A tyrosine at the start of a helix, with a lysine beside it, is the landmark of this site on tetratricopeptide repeat protein 12 from Ditrysia. The target sequence may represent a single domain of that protein. All structures here are computed, as is every verdict on whether binding rises, falls or holds; nothing is measured.

Target: MDKNAWMASVERDAAERAHDKRVRRERAQTLKTRAAKAFRRGDYSGALSCYNKALEQIKDDPTVYCDRALTNVKLKDYQKVFPDCETALRLNEKSYKARIYKAKAHKELEEIDKYEESRKELEEIFPQHKELTDYFLNKKEESEEEN

Starting minibinder, 65 residues: MIDELKEVEEELEALIKESGDPKKIKVLKQMIEQTKFIKEEGDDLFIEEYLKFIKKQIKKVKKSQ

This is the structural model for those sequences.
């Protein structure tokens, strides 16, 4: 293979990978939008399905893992919350949302020691948001929507 | 939702300009910083819950005069 033909092949392969990544990102965004719409109407199983499909397209977006974690909080599937929160924290160590949902899942599972550990970490990392943290951790999901 | 957060920031800034009470101004500035923090999270579902919270807090601040 001559040098020019080899270089042209390398450049074409790179352009195809860039295009494929862009298409996947666009599809993931469409699925995120559909999932949020389903979530707002209370279709948490439909939202979960859309978030699963979004994560088949793109695996490096911590917000989708956080959204799936929240969806599982609404489904009361608290054990499924932790893997998504752990992945979100690996991608963004200071994710406020992931730490909130993790702490909330521990609280709902009545794992008091782990809940208190998670709550203290939130207060250490985000001391100026203590009132907001208390609101999110103490609010009752269904009572706010029913009121 | 980003537009509604911008409206919250504008309302908080207006309340600061109207207030002469340093304690009230400190609380309002903390609420602005909090709102900017939530805006950076960029997630419509999280923002929607925050909007419920901050609107209640703004009502409390208005009644404290």
């Amino acid at each position: 293979m001559d040098k020019n033909a080899w270089m042209a092949s390398v450049e074409r392969d790179a352009a195809e990978r860039a295009h494929d990544k862009r298409v996947r990102r666009e599809r993931a965004q469409t699925l995120k939008t559909r999932a949020a719409k389903a979530f707002r109407r209370g279709d948490y199983s439909g939202a979960l399905s859309c978030y699963n499909k979004a994560l088949e397209q793109i695996k490096d977006d911590p917000t989708v893992y956080c959204d799936r974690a929240l969806t599982n909080v609404k489904l009361k599937d608290y054990q499924k919350v932790f893997p998504d929160c752990e992945t979100a924290l690996r991608l963004n160590e200071k994710s406020y949302k992931a730490r909130i949902y993790k702490a909330k899942a521990h609280k709902e599972l009545e794992e008091i020691d782990k809940y208190e550990e998670s709550r203290k970490e939130l207060e250490e990392i985000f001391p100026q948001h203590k009132e907001l943290t208390d609101y999110f951790l103490n609010k009752k999901e269904e009572s706010e929507e029913e009121n | 939702m980003i537009d509604e957060l911008k409206e919250v920031e504008e309302e908080l800034e207006a309340l600061i300009k109207e207030s002469g009470d340093p304690k009230k101004i400190k609380v309002l500035k903390q609420m602005i910083e909090q709102t900017k923090f939530i805006k950076e999270e960029g997630d419509d579902l999280f923002i929607e819950e925050y909007l419920k919270f901050i609107k209640k807090q703004i009502k409390k601040v208005k009644k404290s005069q």

The landmark pair is the target's Tyr96 and Lys97. The binder's second helix lies against target Tyr96, Phe126, His129 and Leu132, while its third runs from target Phe39 and Leu70 across to Tyr135 and Phe136. Every swap is in the binder, and each mutant is made from and compared with the working design, the best so far.

Is the mutant with glutamate 33 to alanine, phenylalanine 37 to leucine, aspartate 44 to proline and phenylalanine 53 to tyrosine predicted to strengthen or weaken binding? Predicted to weaken it, so the start remains the working design. The smaller Leu37 keeps target Tyr96 and His129 but misses Phe126, and Pro44 cannot keep the salt bridge to target Arg40. With simultaneous swaps, no single loss can take the blame.

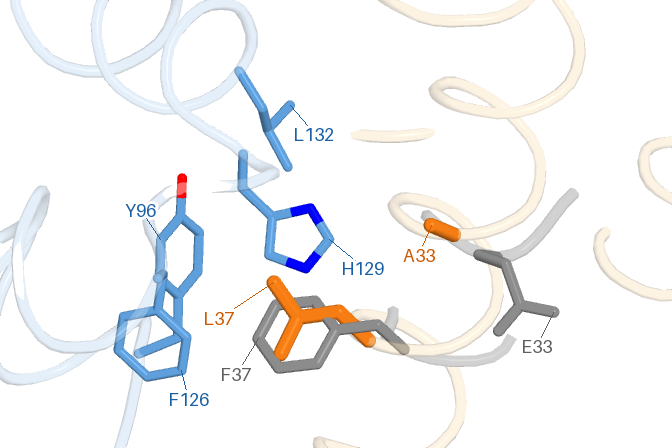
Phenylalanine 37 to leucine and glutamate 33 to alanine near target Tyr96, Phe126 and His129, with old side chains gray, new ones orange and target residues blue. Dashes in these pictures mark polar contacts in a single prediction; the description keeps to bonds found in a majority of the models.

Tighter or looser predicted binding after glutamate 33 to leucine, glutamine 34 to serine, glutamate 48 to aspartate and phenylalanine 53 to tyrosine? Tighter, and all four swaps enter the working design. Leu33 packs against target Gln128 where glutamate had no steady partner, and binder Gln30 gains a hydrogen bond to that residue's backbone. These gains may outweigh Ser34's reduced contact. Asp48 still pairs with target Arg40, and Tyr53 still rests on target Leu132 and Tyr135.

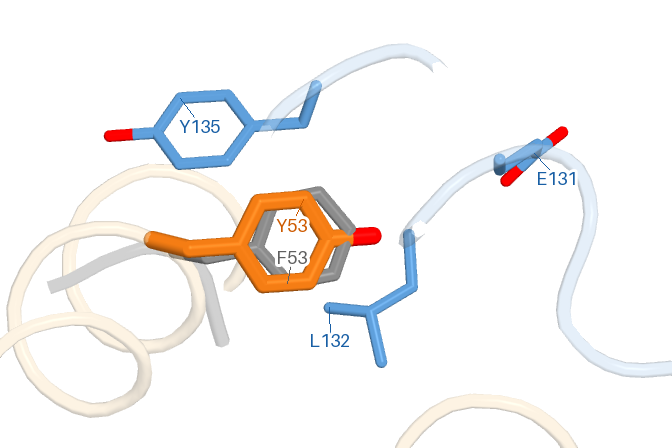
Phenylalanine 53 to tyrosine near target Glu131, Leu132 and Tyr135.

Do methionine 1 to alanine, serine 34 to asparagine, glutamate 41 to arginine and lysine 52 to aspartate improve predicted binding? No, it is neither better nor worse, and the working design stays. Asn34 gains a hydrogen bond to target His129 and packing on Leu132. That may offset the loss of binder Lys52's salt bridge to target Glu142 and of Glu41's hold on target Tyr96. Arg41 retains the backbone hydrogen bond to target Lys97.

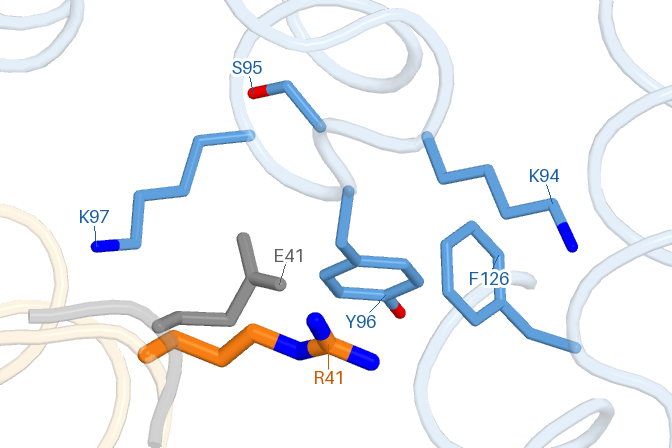
Glutamate 41 to arginine near target Tyr96 and Lys97.

Which way does predicted affinity move with leucine 33 to valine, isoleucine 38 to tryptophan, glutamate 41 to tryptophan and aspartate 48 to glutamate? Sharply downward. Trp38 reaches target Tyr96 and His129, but binder Phe37 loses target Tyr96 and Phe126, suggesting that the bulky newcomer displaces it. Trp41 keeps none of glutamate's hydrogen bonds, and Val33 lets go of target Gln128.

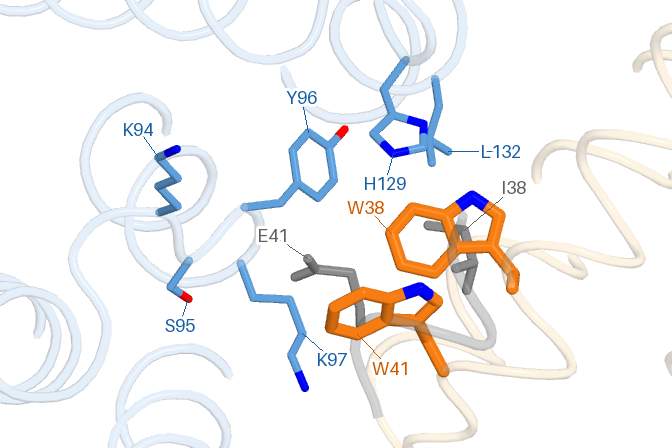
Isoleucine 38 to tryptophan and glutamate 41 to tryptophan near target Tyr96, Lys97 and His129.

Are methionine 1 to asparagine, leucine 45 to phenylalanine and tyrosine 53 to serine likely to make the binder stickier? No, it is predicted to be far less sticky. Leu45 nestles among target Ala36, Phe39, Tyr51, Asp67 and Leu70, whereas Phe45 keeps only Phe39 and Leu70, perhaps because a rigid ring fits the pocket poorly. Little Ser53 also gives up target Leu132.

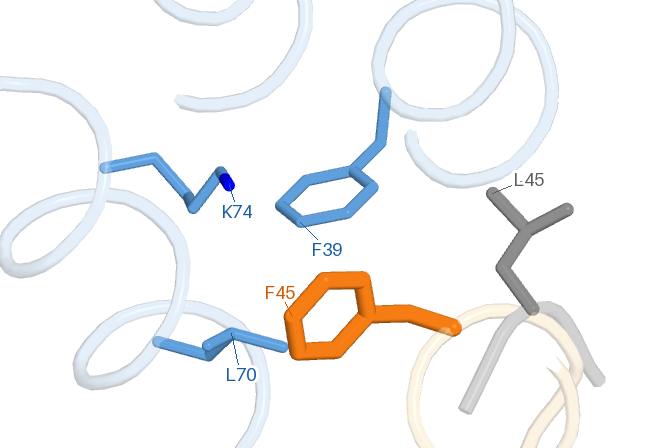
Leucine 45 to phenylalanine near target Phe39 and Leu70, with the old binder laid onto the new pose.

Are leucine 33 to alanine, serine 34 to aspartate, aspartate 44 to alanine and tyrosine 50 to valine predicted to strengthen or weaken binding? Predicted to weaken it. Asp34 hydrogen-bonds to target His129 and Val50 adds target Phe136, but Ala33 loses target Gln128 and Ala44 loses the salt bridge to target Lys97. Unchanged binder residues slip too: Ile38 leaves target Leu132, and Glu41 stops packing against target Tyr96.

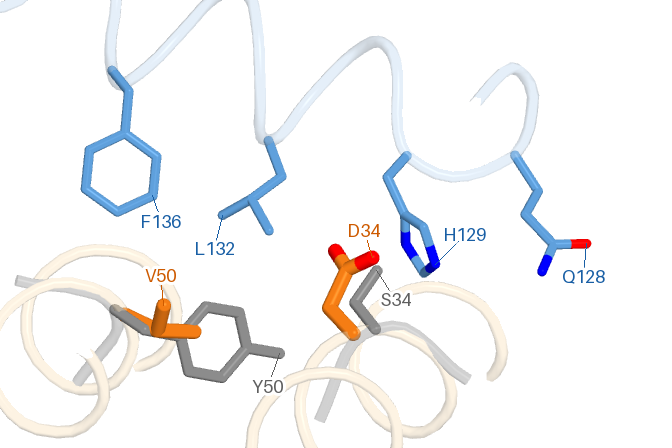
Tyrosine 50 to valine and serine 34 to aspartate near target His129, Leu132 and Phe136.

Tighter or looser in the model after leucine 33 to threonine, glutamate 41 to valine and aspartate 44 to tyrosine? Looser. Tyr44 trades the salt bridge with target Lys97 for packing on Ala36 and Arg40. Thr33 only brushes target Gln128, and Val41, whose side chain cannot hydrogen-bond, loses glutamate's links to target Tyr96 and Lys97, a plausible cost.

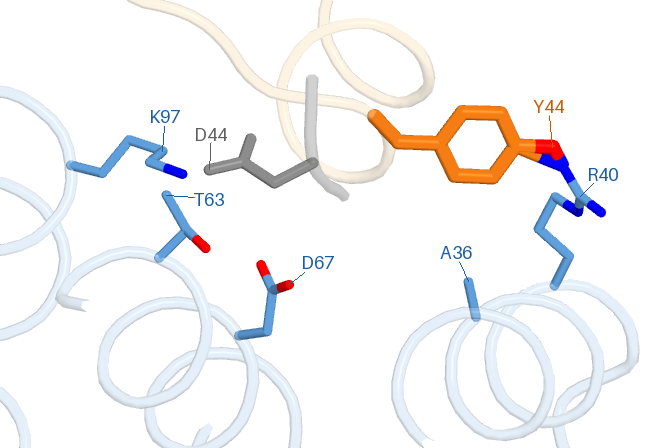
Aspartate 44 to tyrosine near target Ala36, Arg40 and Lys97.

Does the mutant with isoleucine 38 to valine, leucine 45 to isoleucine, phenylalanine 46 to leucine and tyrosine 53 to glutamine improve predicted binding? No, it is a large regression, with no reliable bound arrangement from which to read new contacts. Every swap shrinks or reshapes a packing side chain, including Phe46, which lies against target Tyr96, Lys97, Tyr101 and Phe136 in the working design. Individually modest changes may add up.

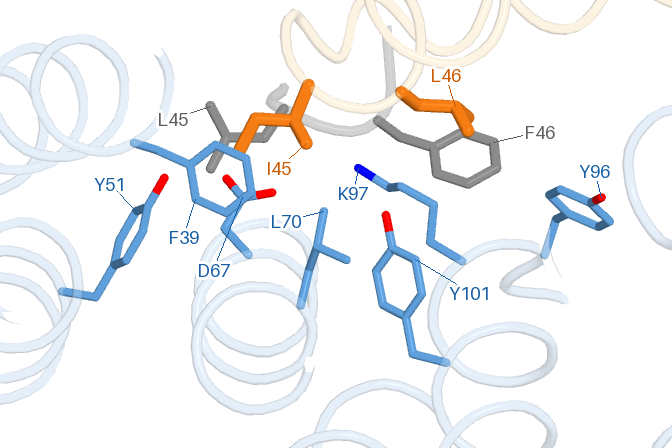
Leucine 45 to isoleucine and phenylalanine 46 to leucine, with target Phe39, Leu70, Tyr96 and Tyr101.

Where does computed affinity go with glutamine 30 to isoleucine, phenylalanine 37 to leucine, aspartate 44 to proline and tyrosine 50 to alanine? Far downward. Ile30 packs against target Glu131 but cannot hydrogen-bond to Gln128, Leu37 misses target Phe126, and Pro44 drops the salt bridge to target Lys97. Ala50 touches target Phe136 instead of Leu132, which binder Ile38 also leaves, so the hydrophobic cover there appears thinner.

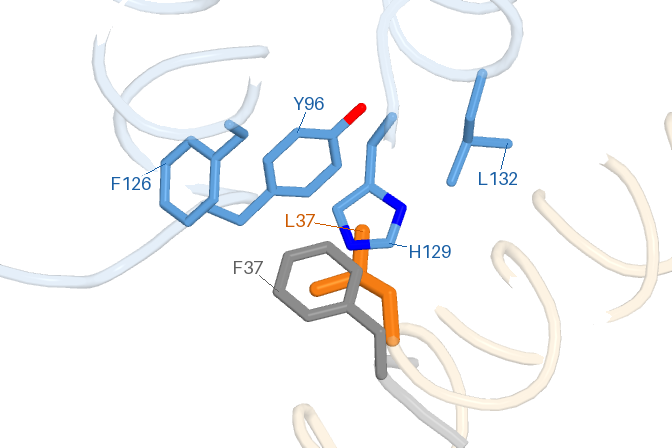
Phenylalanine 37 to leucine near target Tyr96, Phe126 and His129.

Are serine 34 to lysine, glycine 42 to serine and phenylalanine 46 to methionine likely to make the binder stickier? No, much less sticky, by prediction. Lys34 gains a salt bridge to target Glu131 and Met46 keeps the ring's partners, though binder Gln30 loses its hydrogen bond. The contacts hardly explain so large a drop; flexible methionine may fill the space less snugly than a flat ring.

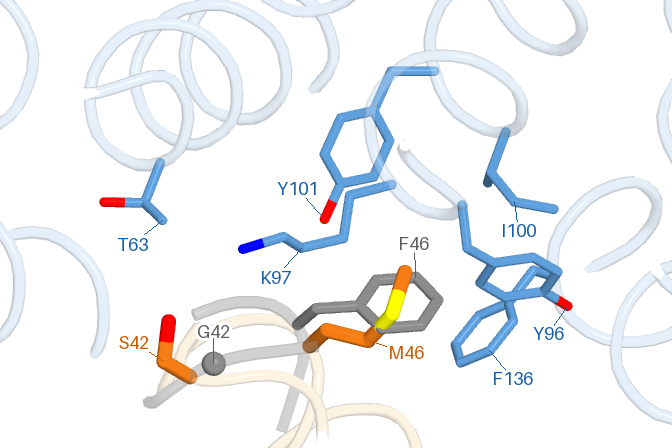
Phenylalanine 46 to methionine and glycine 42 to serine near target Thr63, Tyr96, Tyr101 and Phe136.

Is the mutant with glutamate 41 to serine, leucine 45 to alanine, tyrosine 50 to leucine and lysine 52 to arginine predicted to strengthen or weaken binding? Predicted to weaken it greatly. Ala45 reaches only target Phe39, probably leaving the pocket underfilled. Ser41 hydrogen-bonds to target Lys97 but loses Tyr96. Arg52 abandons target Glu142 for Asn147 and sits near the like charge of target Lys74.

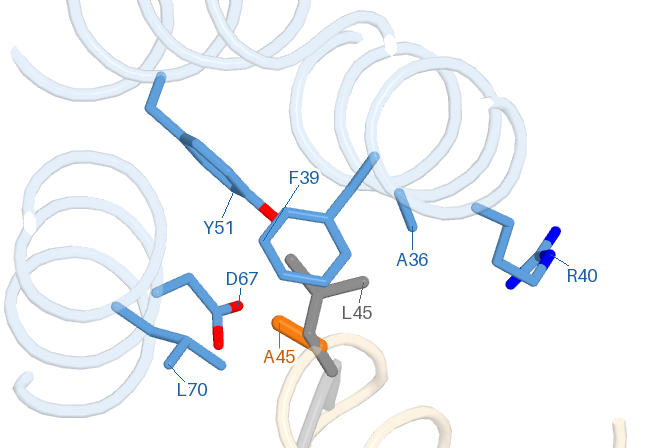
Leucine 45 to alanine near target Ala36, Phe39, Tyr51 and Leu70.

Tighter or looser predicted binding after glycine 42 to tyrosine, tyrosine 50 to phenylalanine and lysine 52 to leucine? Much looser. Phe50 still rests on target Leu132, but Leu52 forfeits the salt bridge to target Glu142. Tyr42 finds no steady partner and may disturb the binder's loop, since neighbouring Glu41 stops packing against target Tyr96. These losses only partly account for the fall.

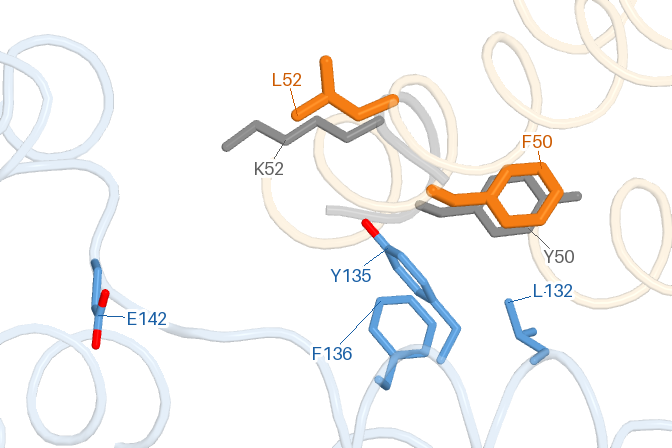
Tyrosine 50 to phenylalanine and lysine 52 to leucine near target Leu132 and Glu142.

Do glutamine 30 to methionine, leucine 33 to proline, phenylalanine 37 to leucine and aspartate 44 to leucine improve modelled binding? No, they bring a large regression. Met30 and Pro33 give up the hydrogen bond and packing at target Gln128, Leu37 misses target Phe126, and Leu44 loses target Lys97. Proline within a helix lacks the usual backbone hydrogen-bond donor and may distort this binding face.

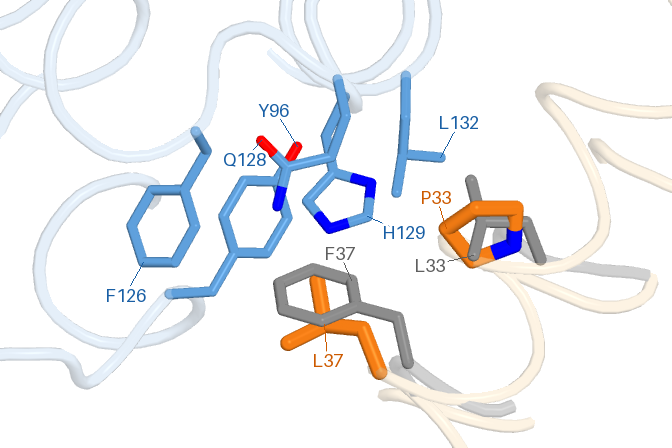
Phenylalanine 37 to leucine and leucine 33 to proline near target Phe126, Gln128 and His129.

Which way does predicted affinity move with glutamine 30 to threonine, serine 34 to glutamine and glycine 42 to aspartate? Nowhere much, and the working design stays. Thr30 loses the hydrogen bond to target Gln128, Gln34 only grazes the target, and Asp42 has no steady partner. New salt bridges, from binder Glu41 to target Lys97 and binder Asp44 to target Arg40, may compensate.

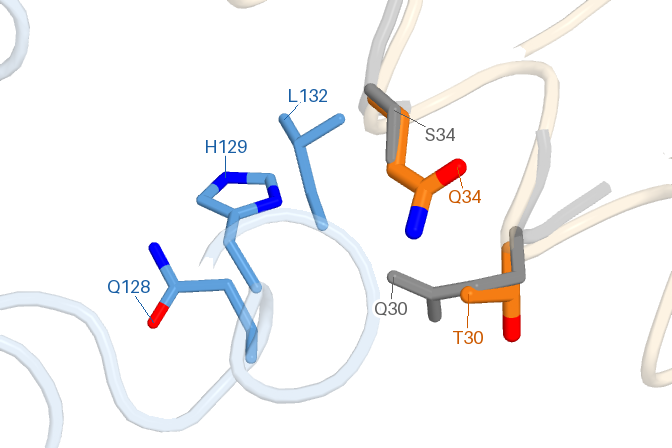
Serine 34 to glutamine and glutamine 30 to threonine near target Gln128, His129 and Leu132.

Are lysine 6 to glutamate, aspartate 43 to glycine and aspartate 44 to proline likely to make the binder stickier? Yes, it is predicted to be stickier, and all three swaps join the working design. Position 6 has no steady target contact either way. Pro44 gives up the salt bridge to target Lys97 but removes a negative charge near target Asp67, while binder Glu41 and Gly42 gain hydrogen bonds to Lys97. Flexible glycine followed by a helix-starting proline may settle the turn. Proline here also appears in earlier, poorer mutants, so its surroundings probably matter.

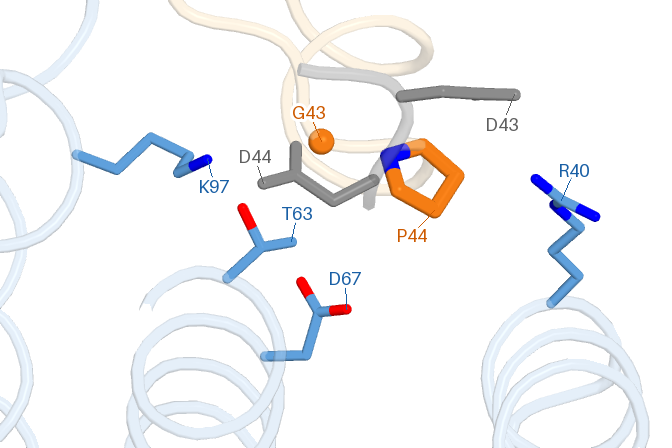
Aspartate 44 to proline and aspartate 43 to glycine near target Thr63, Asp67 and Lys97.

Are leucine 45 to isoleucine, phenylalanine 46 to tyrosine, tyrosine 50 to phenylalanine and lysine 52 to arginine predicted to strengthen or weaken binding? Predicted to weaken it sharply, conservative though they look. Ile45 loses target Ala36 and Tyr51, Tyr46 exchanges target Tyr96 for Tyr101, and Arg52 leaves target Glu142. Binder Glu41 also loses its hydrogen bonds to target Tyr96 and Lys97, suggesting that small shape changes unseat the nearby turn.

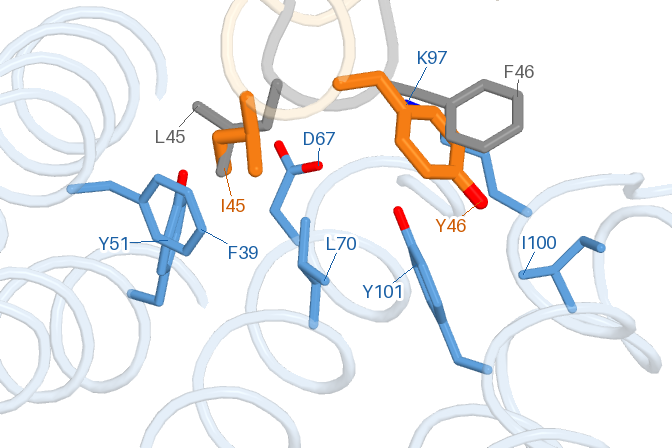
Leucine 45 to isoleucine and phenylalanine 46 to tyrosine near target Tyr51, Leu70 and Tyr101.

Tighter or looser in the model after glutamate 41 to threonine, leucine 45 to arginine, glutamate 49 to valine and tyrosine 50 to glutamine? Far looser, and the binder cannot be placed with confidence. Arg45 would bring a charge into a largely hydrophobic pocket, Val49 cannot form glutamate's salt bridge to target Lys139, and Thr41 may be too short to reach the backbone of target Tyr96.

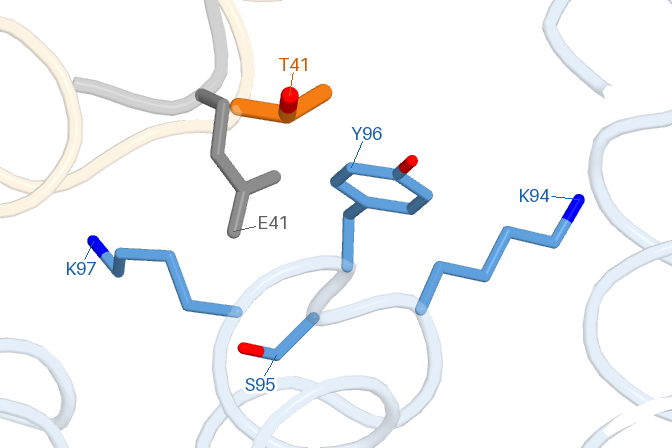
Glutamate 41 to threonine near target Tyr96 and Lys97, with the mutant laid onto the earlier design's pose.

Do phenylalanine 37 to glutamate, glutamate 41 to valine, aspartate 48 to lysine and glutamate 49 to lysine improve predicted binding? No, this is a large regression, without a trustworthy pose. The new lysines replace the acidic partners of target Arg40 and Lys139, probably turning attraction into repulsion. Glu37 would put a charge where a ring lay among the target's aromatic residues.

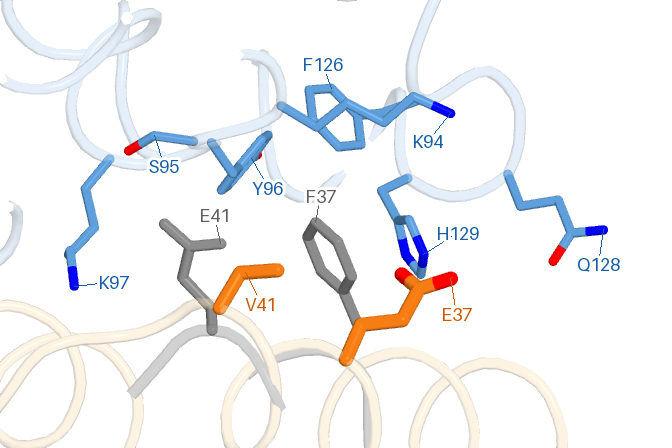
Glutamate 41 to valine and phenylalanine 37 to glutamate near target Tyr96, Lys97 and Phe126, with the mutant laid onto the earlier design's pose.

Where does computed affinity go with lysine 23 to arginine, phenylalanine 37 to leucine and tyrosine 50 to valine? It stays about level, and the swaps are not kept. Arg23 has no steady partner, Leu37 loses target Phe126 and Leu132, and Val50 shifts from target Leu132 to Phe136. New contacts from binder Glu41 to target Ser95 and binder Glu49 to target Phe136 may compensate. Leucine at 37 is thus tolerable in this setting.

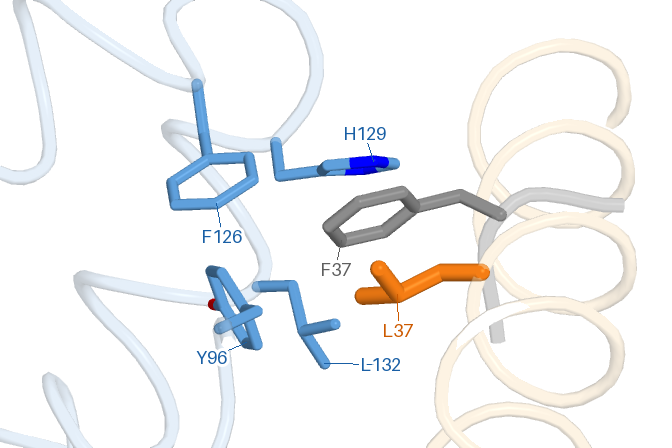
Phenylalanine 37 to leucine near target Tyr96, Phe126, His129 and Leu132.

The best design overall carries Glu6, Leu33, Ser34, Gly43, Pro44, Asp48 and Tyr53. It is predicted to bind far better than the start, with a confidently modelled interface.

Final sequence: MIDELEEVEEELEALIKESGDPKKIKVLKQMILSTKFIKEEGGPLFIDEYLKYIKKQIKKVKKSQ

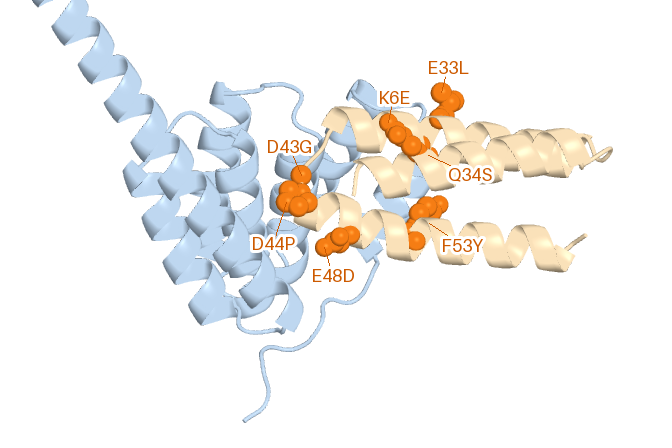
The whole final complex, with the target pale blue, the binder pale orange and side chains that differ from the start as orange spheres.

Since the swaps always come in groups, what this target wants is inferred from patterns. The predictions favor leucine at binder position 45, in the pocket by target Phe39 and Leu70, and phenylalanine at 46, against target Tyr96, Lys97 and Phe136. Every mutant changing either fares far worse. They also favor hydrophobic cover of the target's Phe126 to Tyr135 stretch by binder Phe37, Ile38, Tyr50 and Tyr53, with some latitude at 37 and 50.

Among polar contacts, the predictions favor binder Glu41 hydrogen-bonding to target Tyr96 and Lys97, followed by a glycine-glycine-proline turn. At the edges they favor acids at binder positions 48 and 49, facing target Arg40 and Lys139. Binder Lys52 opposite target Glu142 and binder Gln30 opposite target Gln128 add contacts that can be traded for others. The designs predicted to bind best avoid great bulk at 38, 41 and 42, proline within the second helix, charges at 37 and 45, and positive side chains facing the target's basic residues.